Editing a nanobody against a Parcubacteria Nudix hydrolase domain

The surface that this nanobody covers on its target, a Nudix hydrolase domain-containing protein from the Parcubacteria group, is largely helical. A phenylalanine and several aliphatic side chains lie among polar ones, with a lysine on an adjoining loop. Every structure and every effect on binding described here is a computational prediction, not a measurement.

The target sequence is MITPSLSDLDQIRNAGFRPQIVGCLLADKKILFVYKKEHELWQLPQGGIDNKETLEQAFFREMAEELGAELVISISKELQVVGEDEMKFSAAKQGSRELKNDAGKEIFMVGKKYFFVAVQVKAEVFDLANSEFNDFEWSTFEEAEKLCKKIYQHEKKRVTLKALGQLQTSGLL

The starting nanobody is QVQLQESGGGLVQAGGSLRLSCAVSGITVSTADMYWYRQAPGKQRELVAIILDFGLTIYADSAKGRFTISRDNTKNTVYLQMDNLKPEDTAVYYCNAEYGGVNYWGQGTQVTVSS

The predicted pose of the binder on its target:
């Protein structure tokens, strides 16, 4: 039982964490990584789960927004949550970002709660022109580990490596 | 037997509006992913809008802010409301349903936008 309900997601907000999805888009045992030159950052596509939004709804909304509507056609509807992790902000950053629960109450935000969401994608040409990213790679597990070593932000590297480990343990990557 | 029938196309002046309908039989629209595509002469068919079976709508960049996909489950019909039409929107518009791994297509309806 690792797919959170709407109530589970709101309890996460009440505990001070913004729930997030991490998109693990898989084709032929390769995972999609994207690159944003502005931050010199390779990452898995990801985004927040909005209030009163299911994990499935958030996943498809974020993938369409970040990667373009045409990619959505290629994504299987069979989502699998393969793991989770959380990250607490440093004390200096806690409370600096807005977080509200489903009732509209302001919550002191202390971190993020990540859900690693795996889906199969048909091997189709990914069109950067419709995305917010500057480059991409369909990576084997070994290639993805090398990309993760380039992530200079310690917690982002740790969370991304945990996602890769969960995928390998599940036989997906 | 699944059938899709588009209607509502026609000739309209730039800046005008049209509402396309896709009447569906043989399946329930709320159990399928429903799509609008269009094809201009000499061009490849392109995605316009999606309504997924759980209700999420997704739009191609060319349609955002001007077009709205919706469905009426009591009439088993999908709509495409097209506002602020431009000559570049001139195309045959096709309804498509994905159900059980199979794609079903309508015959298309012509939309022509004049200056």
């Amino acid at each position: 039982m690792i797919t959170p309900s709407l109530s589970d997601l709101d309890q996460i907000r009440n505990a001070g964490f913004r729930p997030q999805i991490v998109g693990c888009l898989l084709a032929d045992k390769k995972i999609l990584f994207v690159y944003k030159k502005e931050h010199e950052l390779w990452q898995l596509p990801q985004g927040g789960i909005d209030n009163k939004e299911t994990l499935e709804q958030a996943f498809f909304r974020e993938m369409a927004e970040e990667l373009g509507a045409e990619l959505v056609i290629s994504i299987s509807k069979e989502l699998q949550v393969v793991g989770e992790d959380e990250m607490k902000f440093s004390a200096a950053k806690q409370g600096s970002r807005e977080l509200k629960n489903d009732a509209g109450k302001e919550i002191f935000m202390v971190g993020k709660k990540y859900f690693f969401v795996a889906v199969q994608v048909k091997a189709e040409v990914f069109d950067l022109a419709n995305s917010e990213f500057n480059d991409f790679e369909w990576s084997t597990f070994e290639e993805a580990e090398k990309l993760c070593k380039k992530i200079y932000q310690h917690e982002k590297k740790r969370v991304t490596l945990k996602a890769l480990g969960q995928l390998q343990t599940s036989g997906l990557l | 037997q699944v059938q899709l029938q588009e209607s509502g196309g026609g000739l309209v002046q730039a800046g005008g509006s049209l509402r396309l309908s896709c009447a569906v039989s043989g399946i329930t629209v709320s159990t399928a992913d429903m799509y609008w595509y269009r094809q201009a002469p000499g061009k490849q068919r392109e995605l316009v809008a999606i309504i997924l079976d759980f209700g999420l709508t997704i739009y191609a960049d060319s349609a955002k802010g001007r077009f709205t996909i919706s469905r009426d489950n009591t009439k088993n019909t999908v709509y495409l409301q097209m506002d602020n039409l431009k000559p570049e929107d001139t195309a045959v518009y096709y309804c498509n349903a994905e159900y059980g791994g199979v794609n079903y297509w309508g015959q298309g309806t012509q939309v022509t936008v004049s200056s």

Numbering runs sequentially along each chain. At the outset, the binder's CDR2 lies across the helices: Phe54 touches target Glu56, Gln57 and Phe60, Leu52 and Leu56 also meet Phe60, and Ile58 rests on target Ala64, Ala69 and Val72. Framework Leu47 covers target Ala69 and Ile73, while binder Asp33 and Asp53 form salt bridges with target Lys77. Each round edits the best design so far, called the parent sequence.

Carrying the CDR2 edit L52M, the binder is predicted to bind better than the parent sequence. Methionine keeps leucine's contact with target Phe60 and also reaches target Lys77, probably because its longer, unbranched chain can lie against the hydrocarbon part of the lysine. The edit is carried forward.

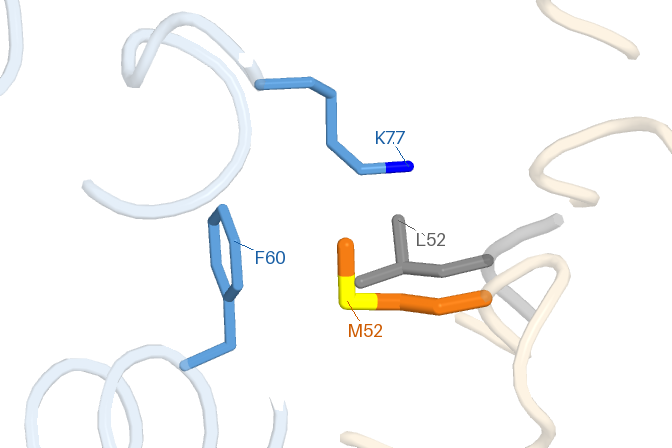
L52M beside target Phe60 and Lys77, with the old side chain gray, the new one orange and target residues blue. Each close-up shows one of several predicted models, with close polar atoms joined by dashes; only those that persist from model to model count as bonds in the text.

The binder bearing L56M in CDR2 and E98S in CDR3 is predicted to fall far short of the parent sequence. In the parent, Leu56 lies against target Phe60 and Arg61, and binder Glu98 pairs with target Lys122. The variant has no reliable modelled placement, so the cost cannot be divided between the reshaped side chain and the lost charge.

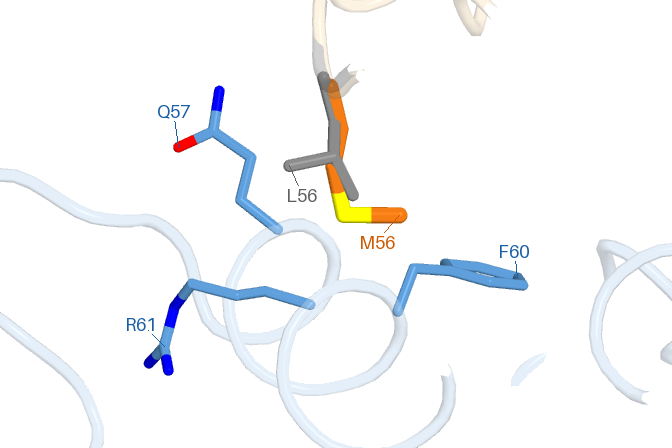
L56M laid onto the earlier design's pose, with target Gln57, Phe60 and Arg61.

Set against the parent sequence, the CDR2 edit I58L is computed to be worse. Leucine still touches target Ala64 and Val72 but loses Ala69. The two side chains are isomers, which suggests that this hydrophobic patch is sensitive to where the chain branches.

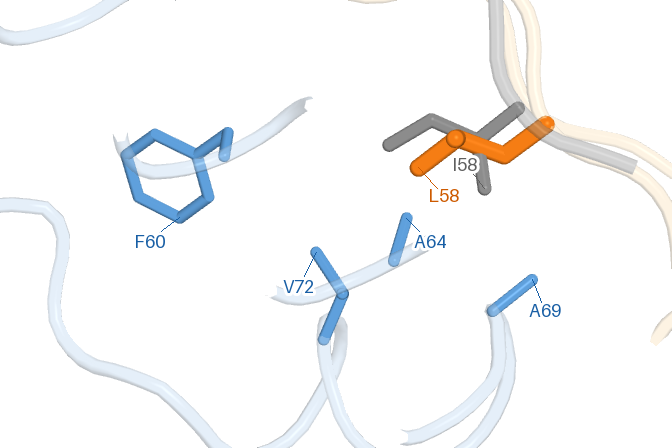
I58L with target Phe60, Ala64, Ala69 and Val72.

With Y35F in CDR1, the binder is expected to bind much like the parent sequence. Both rings only graze target Ile73, so the hydroxyl appears to contribute little. Tyrosine stays.

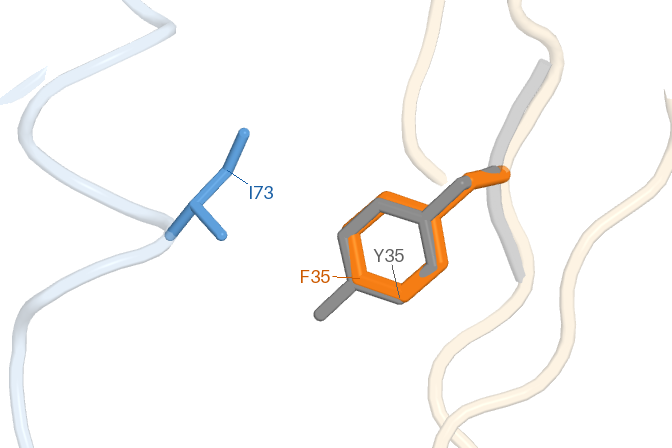
Y35F with target Ile73.

The binder bearing the CDR2 edit I50M is predicted to underperform the parent sequence by a wide margin. Ile50 only brushes target Ala69, Val72 and Ile73, yet with methionine the complex cannot be modelled confidently. Such light contacts do not explain the loss, though the compact isoleucine may support neighbouring binder side chains.

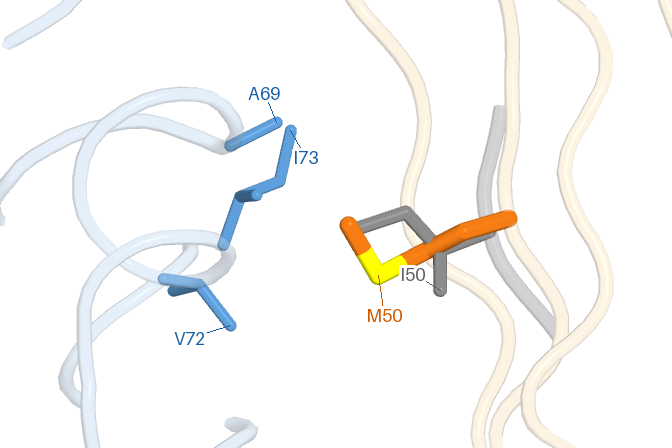
I50M with target Ala69, Val72 and Ile73.

For the CDR1 edit Y35V, the prediction is about level with the parent sequence. Valine gives up the faint touch on target Ile73. Binder Ile50 now meets that residue while Leu47 loses target Ala69, changes that may offset one another. The edit is not kept.

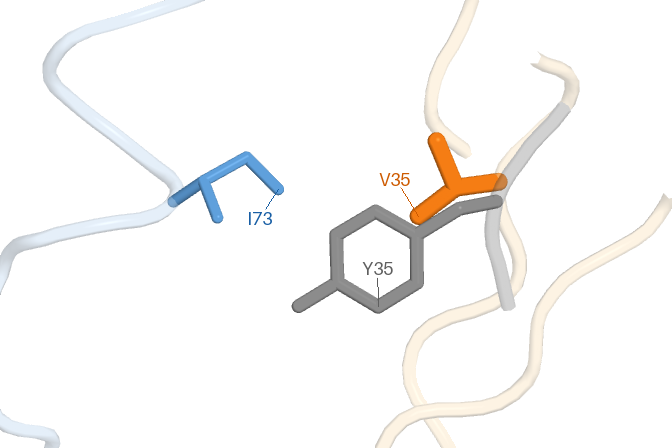
Y35V with target Ile73.

Carrying both F54I and G55D in CDR2, the binder is predicted to bind far better than the parent sequence. Ile54 retains contact with target Glu56 and Gln57, loses Phe60, and gains a backbone hydrogen bond to Gln57. Binder Ile50 also settles against target Val72. Position 55 has no lasting contact as glycine or aspartate, so any effect there may be on loop shape. Neither edit can be credited alone, and both enter the parent sequence.

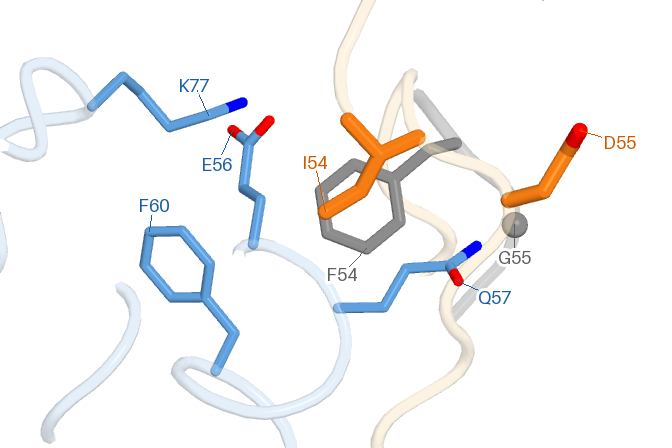
F54I and G55D with target Glu56, Gln57, Phe60 and Lys77.

In the next round, the binder bearing the CDR2 edit M52F performs far below the parent sequence in prediction. Methionine's fit against target Phe60 and Lys77 gives way to an uncertain placement of the whole binder. A rigid ring is probably too bulky for a space that accepts leucine and methionine.

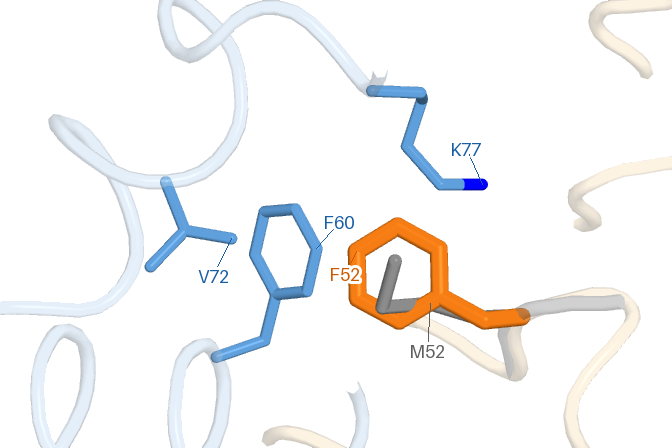
M52F with target Phe60, Val72 and Lys77.

Compared with the parent sequence, L56I in CDR2 is computed to be worse. Leucine here spans target Gln57, Phe60 and Arg61, whereas isoleucine keeps only Gln57. Branching nearer the backbone seems to leave too little bulk where the aromatic ring and the arginine lie.

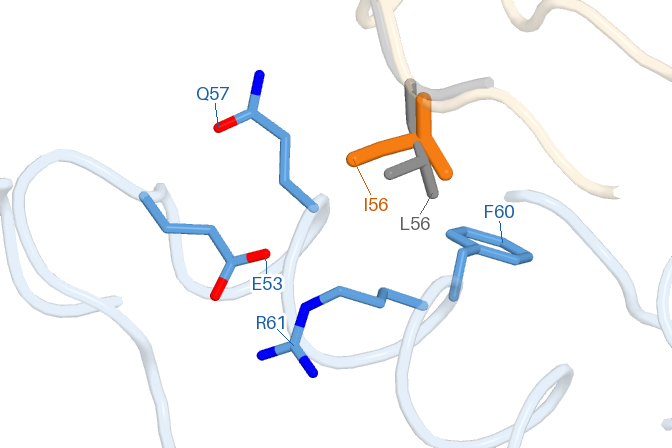
L56I with target Glu53, Gln57, Phe60 and Arg61.

Carrying I58Y in CDR2, the binder is expected to bind far worse than the parent sequence. Isoleucine sits on target Ala64, Ala69 and Val72, but the tyrosine variant finds no dependable position. A patch that disfavors even leucine plausibly cannot accommodate a large ring with a polar tip.

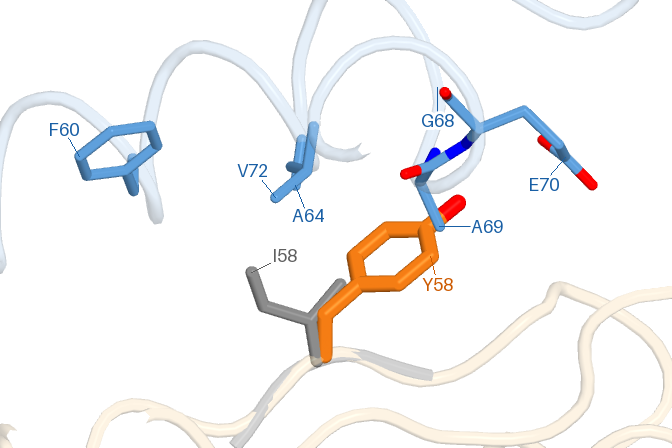
I58Y laid onto the earlier design's pose, with target Phe60, Ala64, Gly68, Ala69, Glu70 and Val72.

The binder bearing the CDR2 edit D55Y is predicted to trail the parent sequence badly. Aspartate has no persistent target contact and tyrosine merely skims target Gln57, so the contacts leave the result unexplained. One possibility is that the loop needs a small residue to turn here.

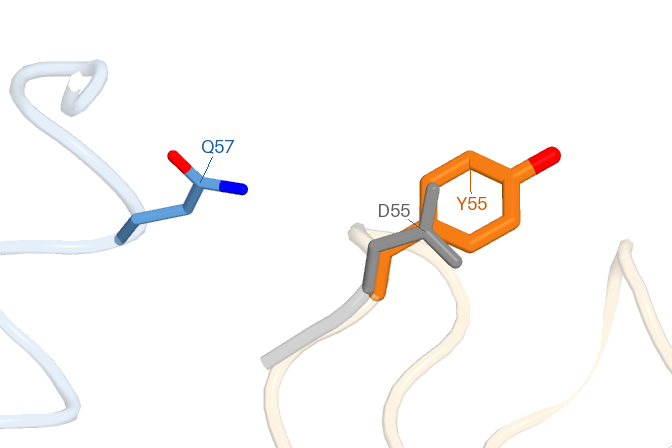
D55Y with target Gln57.

For T31E in CDR1, the computed outcome is about the same as for the parent sequence. Neither threonine nor glutamate engages the target steadily, so the added charge apparently has no partner. Threonine is retained.

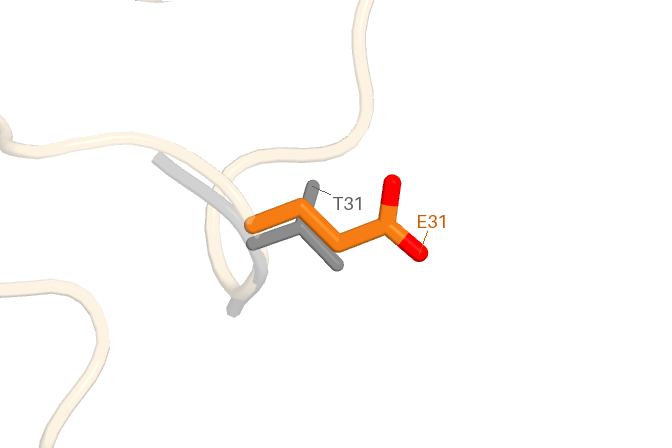
T31E, with no target residue close enough to be drawn.

With Y35W in CDR1, the binder is predicted to bind far worse than the parent sequence. Tryptophan grazes target Ile73 as tyrosine does, but binder Leu47 loses its contacts with target Glu70 and Ile73. Since phenylalanine and valine are tolerated, the likely problem is excess bulk pushing the framework off the helix.

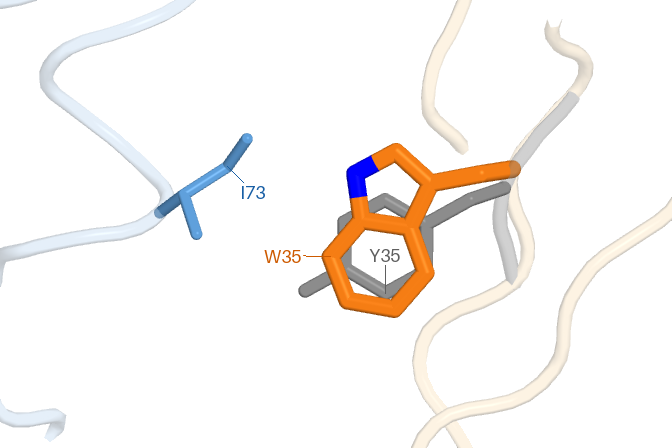
Y35W with target Ile73.

The binder bearing D33Y in CDR1 and D55N in CDR2 is predicted to underperform the parent sequence. Tyr33 leans on target Lys77 in place of a salt bridge. Binder Met52 and Asp53 both lose that lysine, although Glu98 now pairs with it. Asn55, like aspartate, stays clear of the target. The rearrangement around the lysine is a plausible cause, but the two edits are not separated.

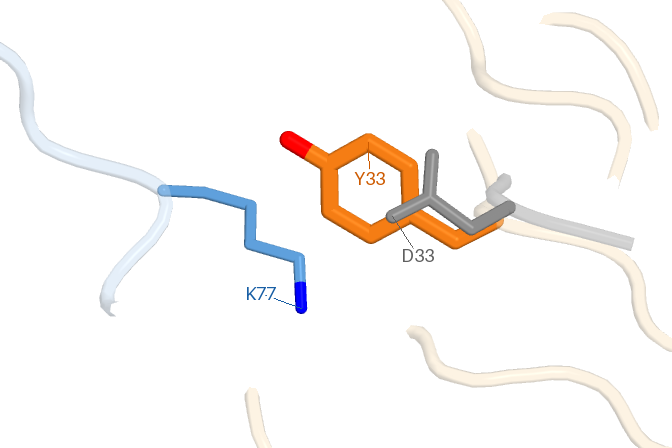
D33Y with target Lys77.

Set against the parent sequence, the CDR2 edit D53S is computed to be better. Serine gives up aspartate's salt bridge to target Lys77 and makes no stable contact of its own, while binder Glu98 forms a bridge to that lysine. Removing one carboxylate may ease repulsion among the binder's acidic residues and admit a better placed partner. The edit is carried forward.

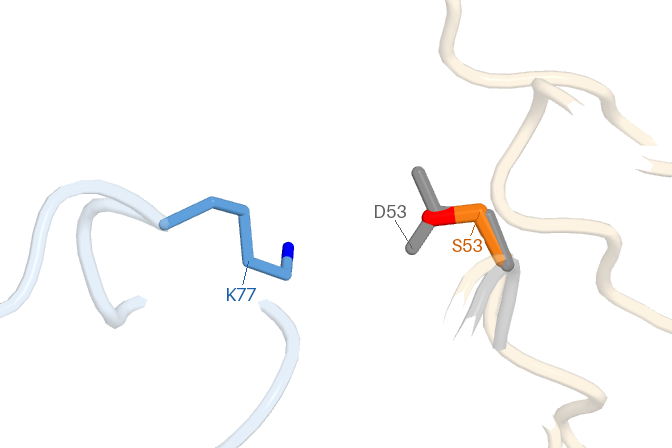
D53S with target Lys77.

Carrying I54Y and I58T in CDR2, the binder is expected to bind far worse than the parent sequence. Ile54 provides contact with target Glu56 and Gln57 and the backbone hydrogen bond, and Ile58 covers target Ala64, Ala69 and Val72, but the variant cannot be placed with confidence. Restoring a ring at 54 or putting a hydroxyl on the hydrophobic patch could each be responsible.

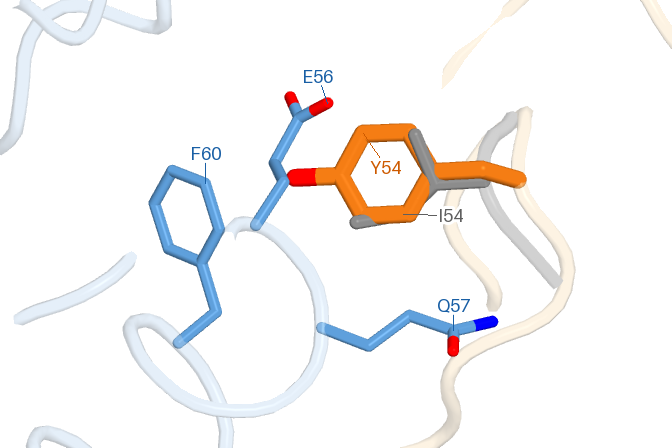
I54Y laid onto the earlier design's pose, with target Glu56, Gln57 and Phe60.

The best design overall combines L52M, D53S, F54I and G55D. It is predicted to bind far better than the starting nanobody, and its interface is modelled with confidence.

Its sequence is QVQLQESGGGLVQAGGSLRLSCAVSGITVSTADMYWYRQAPGKQRELVAIIMSIDLTIYADSAKGRFTISRDNTKNTVYLQMDNLKPEDTAVYYCNAEYGGVNYWGQGTQVTVSS

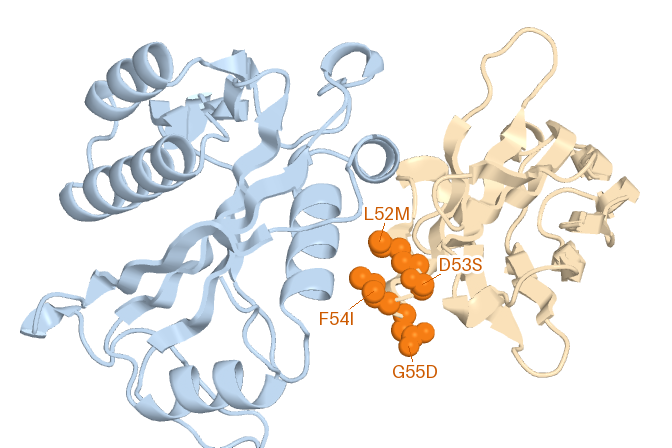
The final complex, with the target pale blue, the binder pale orange and side chains that differ from the start as orange spheres.

The predictions favor a binder that covers these helices with closely fitted, non-aromatic CDR2 side chains. They prefer flexible Met52 between target Phe60 and Lys77, Leu56 across target Gln57, Phe60 and Arg61, and the beta-branched Ile58 and Ile50 on the patch around target Val72. Ile54, with its backbone bonded to target Gln57, is favored together with Asp55. Framework Leu47 and Tyr37 complete the cover over target Ile73. At target Lys77, the preferred partners are the binder's acidic Asp33 and Glu98, with a neutral serine at 53.

Binder position 31 tolerates glutamate, and position 35 accepts phenylalanine or valine. The predictions disfavor aromatic rings at binder positions 52, 55 and 58, tryptophan at 35 and methionine at 50. Even exchanging leucine and isoleucine at 56 or 58 carries a predicted cost, so shape appears to matter on this surface as well as hydrophobicity.